The target was the bacterial enzyme D,D-heptose 1,7-bisphosphate phosphatase.

Target sequence: MSRAAFLDRDGTINEDVGHIIDPGMFQLIPEAVDAMKDLREAGFILPLITNQAGVAHGLMTEQHLKKVLTRFESILKEEGTYLDGVYYCPHHPEEGIGAYKRECDCRKPGSEMLTRAADNLGINLSVSYMIGDHWTDVQAGIAAGCKAIMLRTGHGPQEIAKLSEDELSKAAFVAEDLRQAADWILDQEV

Starting minibinder: MEFYPLTEEQIEELEAYIDRVYEEKGGDRLAANKEVDKAIDALPEDLQDAAYAFKTYYFENLDKR

Folding the sequences together gives this model.
Amino acid sequence: MSRAAFLDRDGTINEDVGHIIDPGMFQLIPEAVDAMKDLREAGFILPLITNQAGVAHGLMTEQHLKKVLTRFESILKEEGTYLDGVYYCPHHPEEGIGAYKRECDCRKPGSEMLTRAADNLGINLSVSYMIGDHWTDVQAGIAAGCKAIMLRTGHGPQEIAKLSEDELSKAAFVAEDLRQAADWILDQEV
Amino acid sequence: MEFYPLTEEQIEELEAYIDRVYEEKGGDRLAANKEVDKAIDALPEDLQDAAYAFKTYYFENLDKR
């Protein structure tokens, strides 16, 4: 079974600029692609795990979101890396409209997207990592049986400021960005 | 928000079309989005991103009223 570094999208790989509805809005965070390449060289599988409340709010359809995600994958390919799978949650239990207003297992901090990716890709979650800039990313990773890394990019500073030291200590590491998270992960192997 | 390469005339036409679909769907945002997407997917590929961006802008402005 393989190891994974599960990645959030906005605030982790690319700058968080709100709902990204046009692929031209993607701005990669410095060294994020290099970090992904290093993790992949070390044998990690890189699934994307993203909450996409824009669908829930009726701002875009799932079909539109899939086109944006496909274009995101093309951007990464042009930069010399790739994702091993793309998993998204289109729901919001309170703000959703119609069928997208629901409680679900896939919206982070729920772990369903991670466990589904593990089943699809043959991942051993106990030796895998979840990396993101929201506390819900850390919570989803821990709930799935992963180690979790909290980032200070994107929403990280505001999220961390709300946490007690006891809460924050549940993250295995707090990294400045994906580059530092990858370095820390790779140092665990030596 | 700029919607290049759509022209102002094309934006006005798209807005009027979305207005009609939204009304025809009884103000059902999800149903209107799906119907409008079919029309956008039939546009030349070089216009589709901008048309999607305008549609999203349209519905965001409904929320701010």
């Amino acid at each position: 079974m393989s190891r994974a570094a599960f990645l959030d999208r906005d605030g982790t790989i690319n700058e968080d600029v709100g709902h990204i509805i046009d692929p031209g809005m993607f701005q990669l965070i410095p060294e994020a692609v290099d970090a992904m390449k290093d993790l992949r060289e070390a044998g990690f599988i890189l699934p994307l795990i993203t909450n996409q409340a824009g669908v829930a709010h009726g701002l875009m359809t799932e079909q539109h979101l899939k086109k944006v995600l496909t274009r995101f994958e093309s951007i990464l390919k042009e930069e010399g890396t790739y994702l091993d799978g793309v998993y998204y949650c289109p729901h919001h239990p309170e703000e959703g409209i119609g069928a997208y207003k629901r409680e679900c297992d896939c919206r982070k901090p729920g772990s369903e997207m991670l466990t589904r990716a593990a089943d699809n890709l043959g991942i051993n979650l106990s030796v895998s990592y979840m990396i993101g800039d929201h506390w819900t990313d850390v919570q989803a990773g821990i709930a799935a049986g992963c180690k979790a890394i909290m980032l200070r990019t994107g929403h990280g500073p505001q999220e961390i400021a709300k946490l007690s030291e006891d809460e924050l200590s549940k993250a295995a590491f707090v990294a400045e960005d994906l580059r530092q998270a990858a370095d820390w992960i790779l140092d665990q192997e030596v | 928000m700029e919607f290049y390469p759509l022209t102002e005339e094309q934006i006005e036409e798209l807005e009027a079309y979305i207005d009609r679909v939204y009304e025809e769907k009884g103000g059902d945002r999800l149903a209107a989005n799906k119907e409008v997407d079919k029309a956008i997917d039939a546009l030349p590929e070089d216009l589709q991103d901008a048309a999607y961006a305008f549609k999203t802008y349209y519905f965001e402005n409904l929320d701010k009223r």

Every structure and outcome here came from computational prediction, and none was measured in an assay.

The first step swapped in N33M on the binder's second helix, and predicted binding was weaker than for the starting design. The asparagine had hydrogen-bonded to the backbone of target G58, a bond that a methionine side chain cannot reproduce. The variant could not be placed reliably on the target, and the starting design remained the current lead.

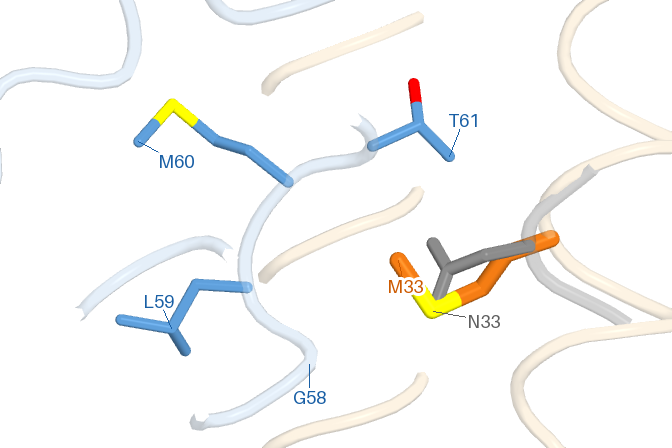
Binder swap N33M beside target G58, L59, M60 and T61, with the old side chain gray, the new one orange and target residues blue. Here and below, any dashes link polar atoms that lie close in one sampled model; a bond that most other predictions lack is treated as absent in the text.

L30F+D63N scored far below the current lead. Binder L30 had rested against target I97 and Y100, whereas binder D63 only grazed target L59. An aromatic ring may have fitted the leucine's place poorly, but no dependable structure emerged, and the effects of the two swaps could not be separated.

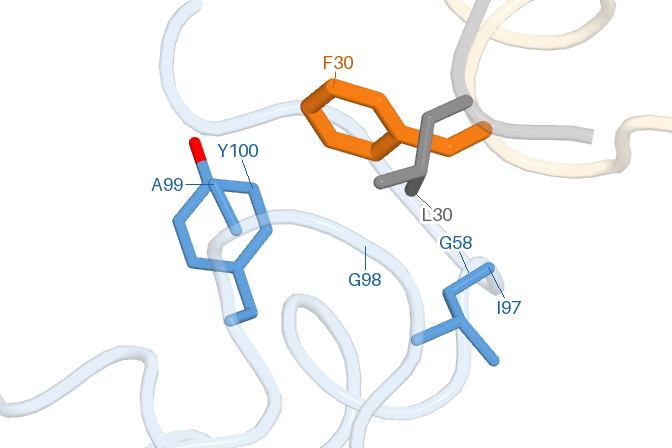
Binder swap L30F with target G58 and I97 through Y100.

With K55Y, on the third helix, computed binding went down. The lysine had made only glancing contact with target L59 and H64, and the variant's placement was uncertain, so the contacts did not explain the loss.

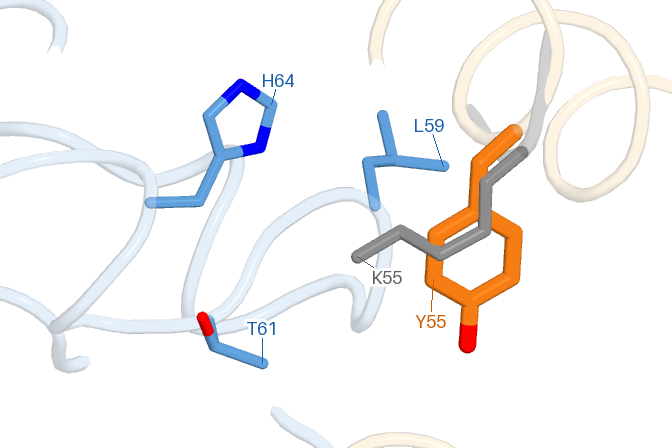
Binder swap K55Y, laid onto the earlier design's pose, near target L59, T61 and H64.

R29F was expected to reduce affinity sharply. The arginine had hydrogen-bonded to the backbone of target H57 while lying against G58 and I97. Phenylalanine offers a nonpolar surface but no side-chain donor, which may be why no convincing complex was found.

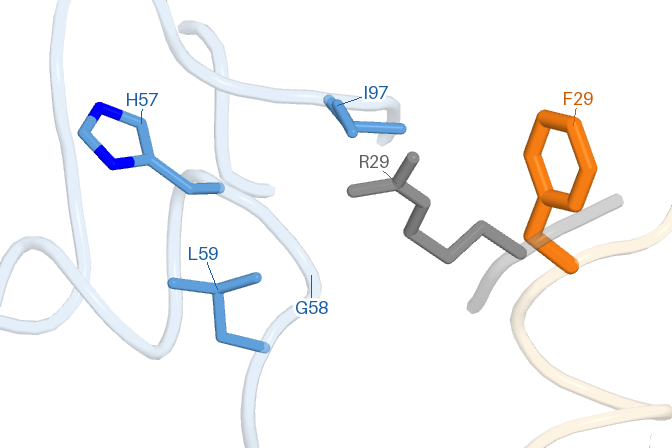
Binder swap R29F, overlaid on the earlier pose, with target H57, G58, L59 and I97.

L30T gave a much lower predicted affinity. Threonine is shorter and more polar than leucine and probably could not cover target I97 and Y100 as well, although its own contacts remained unresolved. The starting design was still the current lead.

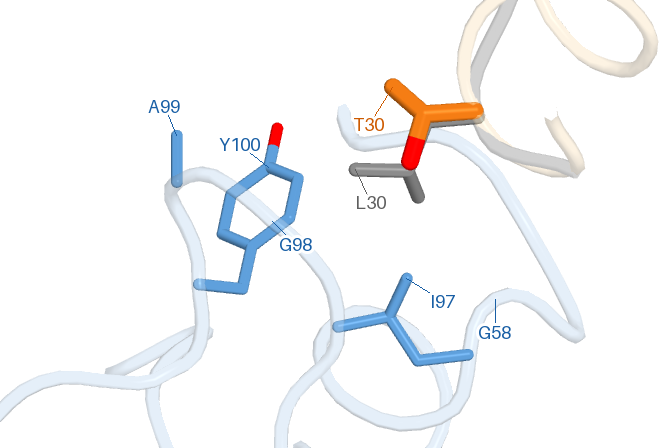
Binder swap L30T, overlaid on the earlier pose, with target I97, G98, A99 and Y100.

The next step, K34L+T56M, scored above the starting design and became the current lead. Binder L34 settled against target T61, which the lysine had scarcely reached. Binder M56 stayed against target L59, giving up the threonine's hydrogen bond to that residue's backbone and its contact with target I21. Added nonpolar surface may have outweighed these losses, but neither swap was tested alone.

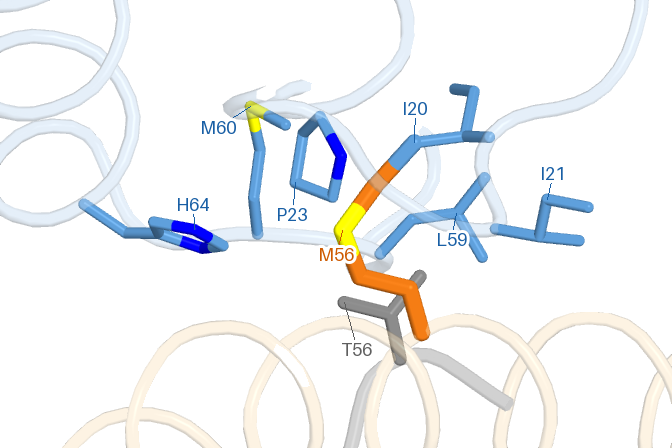
Binder swap T56M among target I20, I21, P23, L59, M60 and H64.

A53D+K55R left predicted binding about the same and was not kept. Binder R55 gained a hydrogen bond to target H64, but D53 pressed a negative charge against target D22, which the alanine had only brushed. Binder L34 also lost its contact with target T61. A favorable bond and an unfavorable pairing of charges may have cancelled.

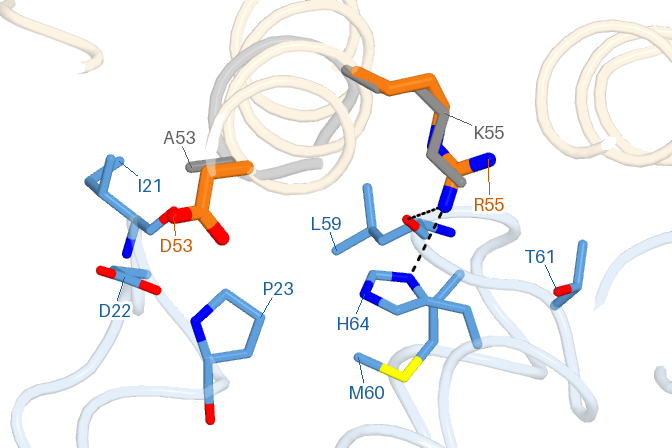
Binder swaps K55R and A53D with target residues including I21, D22, L59 and H64.

For N33M+A53D, computed binding went down steeply. The pair removed the amide that bonded to the backbone of target G58 and again put an acid near target D22. Either could have contributed, and the modelled complex was too uncertain to show which mattered more.

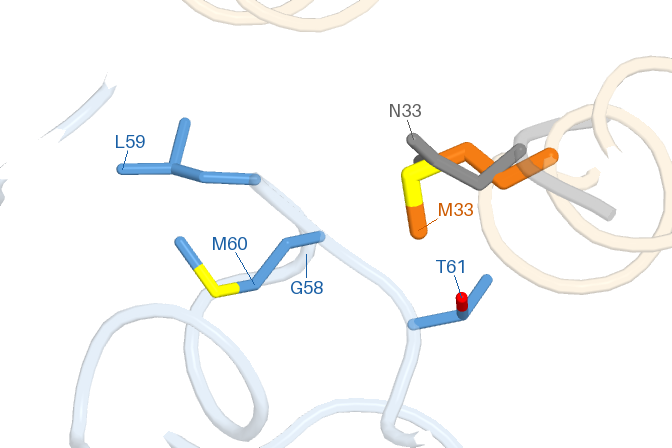
Binder swap N33M with target G58, L59, M60 and T61.

D41K scored far below the current lead. Binder D41 had formed a salt bridge with target K67. The variant had no well-defined placement, but reversing the charge presumably turned an attraction into a repulsion.

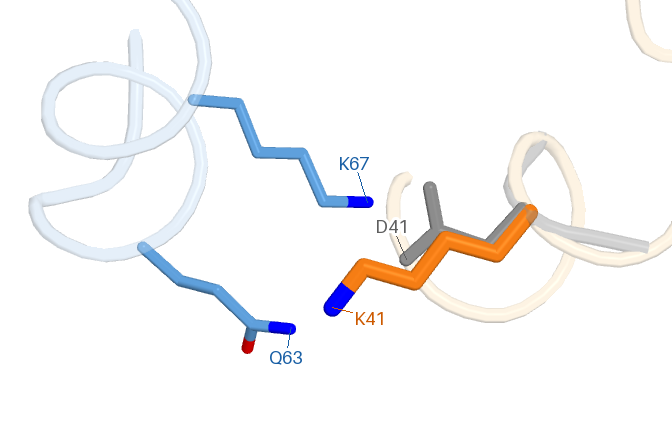
Binder swap D41K, laid onto the earlier pose, beside target Q63 and K67.

With N33M+D41K, predicted binding was much weaker. The side chains that had engaged the backbone of target G58 and the charge of target K67 were both gone, and no trustworthy arrangement took their place. This agreed with how each swap had fared alone.

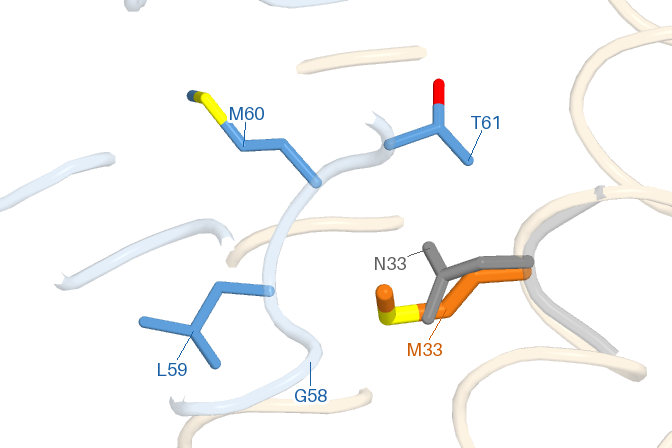
Binder swap N33M, superimposed on the earlier pose, near target G58 through T61.

D41K+A53D was expected to reduce affinity greatly. The new contacts could not be established, but an acid added at binder position 53 evidently did not make up for the one removed from beside target K67. Where a charge sat probably mattered more than the total.

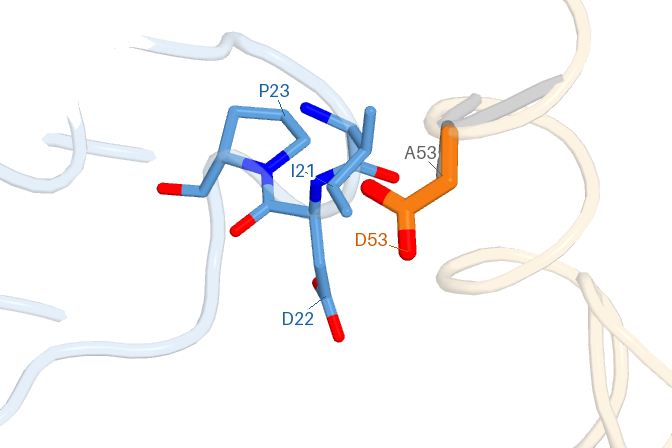
Binder swap A53D, superimposed on the earlier pose, near target I21, D22 and P23.

With K55R+E60L, computed binding went up, and both swaps joined K34L+T56M in the current lead. The old side chains had only skimmed the target. Binder R55 now hydrogen-bonded to target H64 and the backbone of L59, while binder L60 nestled against target I21 and L59, a nonpolar patch likely to suit leucine better than glutamate. The contact between binder L34 and target T61 was lost. Both swaps were plausible contributors, though neither was isolated.

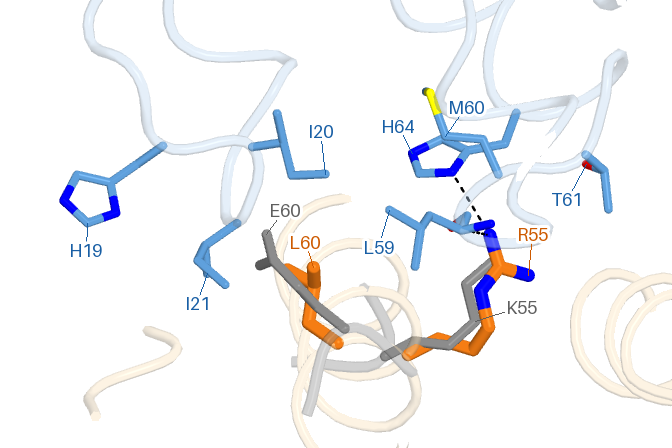
Binder swaps K55R and E60L with target residues including H19, I21, L59 and H64.

N33M, made on this new background, lowered predicted affinity. This time the methionine could be seen lying against target G58, M60 and T61, without the asparagine's hydrogen bond. Binder R29 shifted its bond from the backbone of target H57 to that of G58, and binder L60 lost touch with target I21. Added packing by binder L34 and D41 did not compensate, suggesting that a well-placed polar bond was worth more here than extra contact.

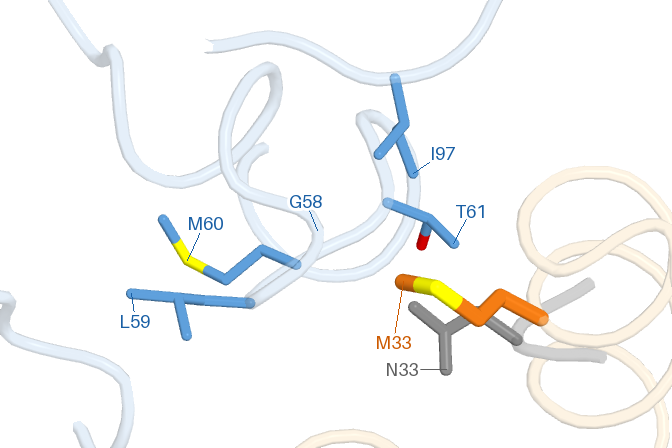
Binder swap N33M with target G58, L59, M60, T61 and I97.

A51V was expected to enhance affinity and was carried into the current lead. Neither alanine nor valine at this third-helix position made persistent contact with the target. Elsewhere, binder D37 gained packing against target Q63, while the salt bridge from binder D41 to target K67 and the bond from binder R55 to target H64 disappeared. These changes did not explain the gain, which may have been indirect.

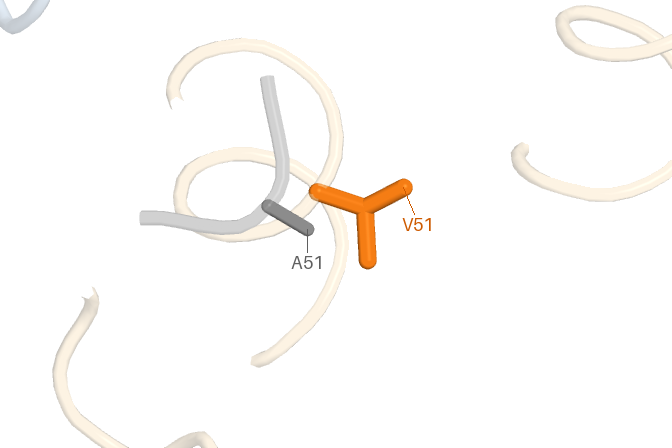
Binder swap A51V, with no target residue close enough to be drawn.

N33S+Y52H scored far below the current lead. Binder N33 had bonded to the backbone of target G58, and binder Y52 had hydrogen-bonded to target Q63 while leaning on H64 and K67. Both replacements were polar but shorter and may have fallen short of those partners. Without a reliable structure or separate swaps, the loss could not be apportioned.

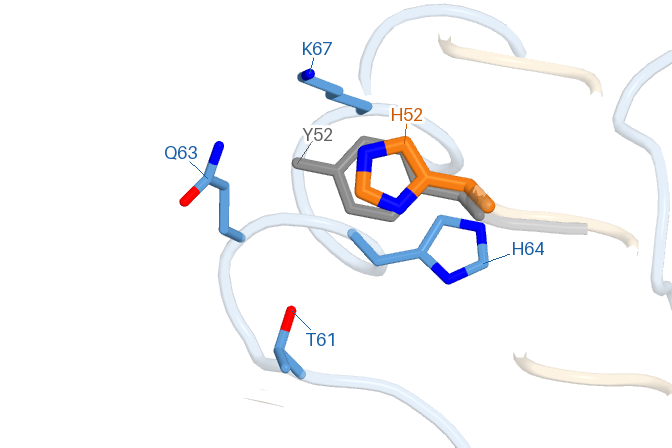
Binder swap Y52H with target T61, Q63, H64 and K67.

After R29Q+A53I, predicted binding was far weaker. Binder Q29 still touched target I97 but lost the arginine's bond to the H57 backbone and its packing against G58. Binder I53 met only target D22, where alanine had also met I21. The bond from binder N33 to target G58 vanished too, as did the contacts of binder M1 with target I21 and binder Y52 with target K67, although binder D37 gained a backbone hydrogen bond with target Q63. The pair seemed to disturb much of the interface.

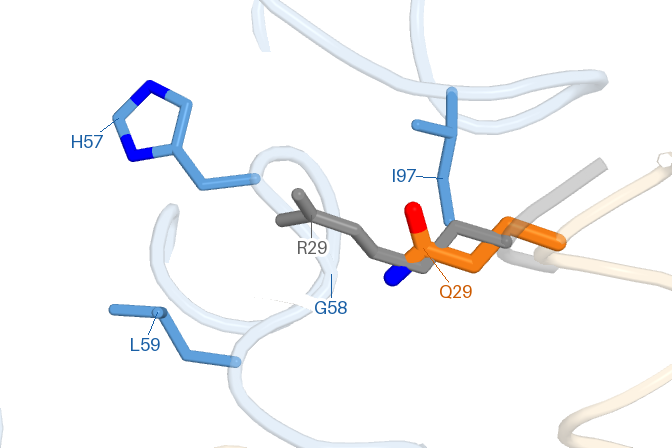
Binder swap R29Q with target H57, G58, L59 and I97.

The best design overall carried K34L+A51V+K55R+T56M+E60L. It scored far above the start, and its interface was modelled with confidence.

Final minibinder: MEFYPLTEEQIEELEAYIDRVYEEKGGDRLAANLEVDKAIDALPEDLQDAVYAFRMYYFLNLDKR

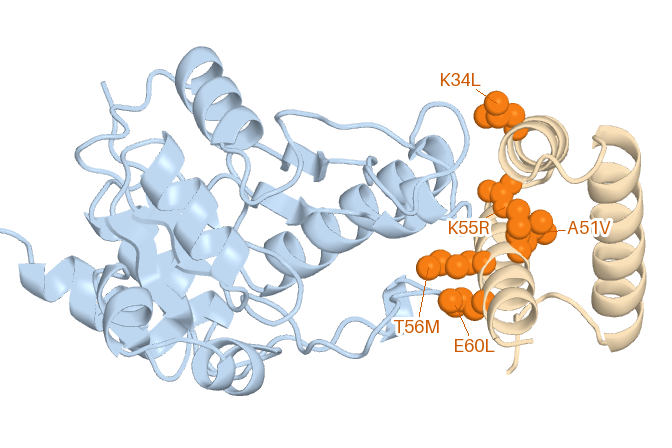
The whole final complex, with the target pale blue, the binder pale orange and side chains that differ from the start as orange spheres.

On the binder's second helix, the predictions favored arginine at 29 and asparagine at 33 to bond with the backbone of target H57 and G58, and leucine at 30 to cover target I97, G98 and Y100. Acids lined the polar part of the final interface: binder D37 bonded to target T61, binder D41 to target Q63, and binder D49 paired with target K67 and R71, though positions 37 and 49 were never varied. On the third helix, the favored design set Y52 against target Q63, H64 and K67, bonded R55 to target T61, and laid nonpolar M56 and L60 over target H19, I21 and L59. It kept a small alanine at 53 and gained from valine at 51, away from direct contact.

The predictions disfavored phenylalanine at binder position 29, threonine at 30, methionine at 33, lysine at 41 and tyrosine at 55. Paired swaps also cast doubt on a shorter side chain at 52 and an acidic or bulky one at 53. Overall, they favored adding nonpolar surface near target I21 and L59 while preserving the hydrogen bonds to the backbone of target H57 and G58.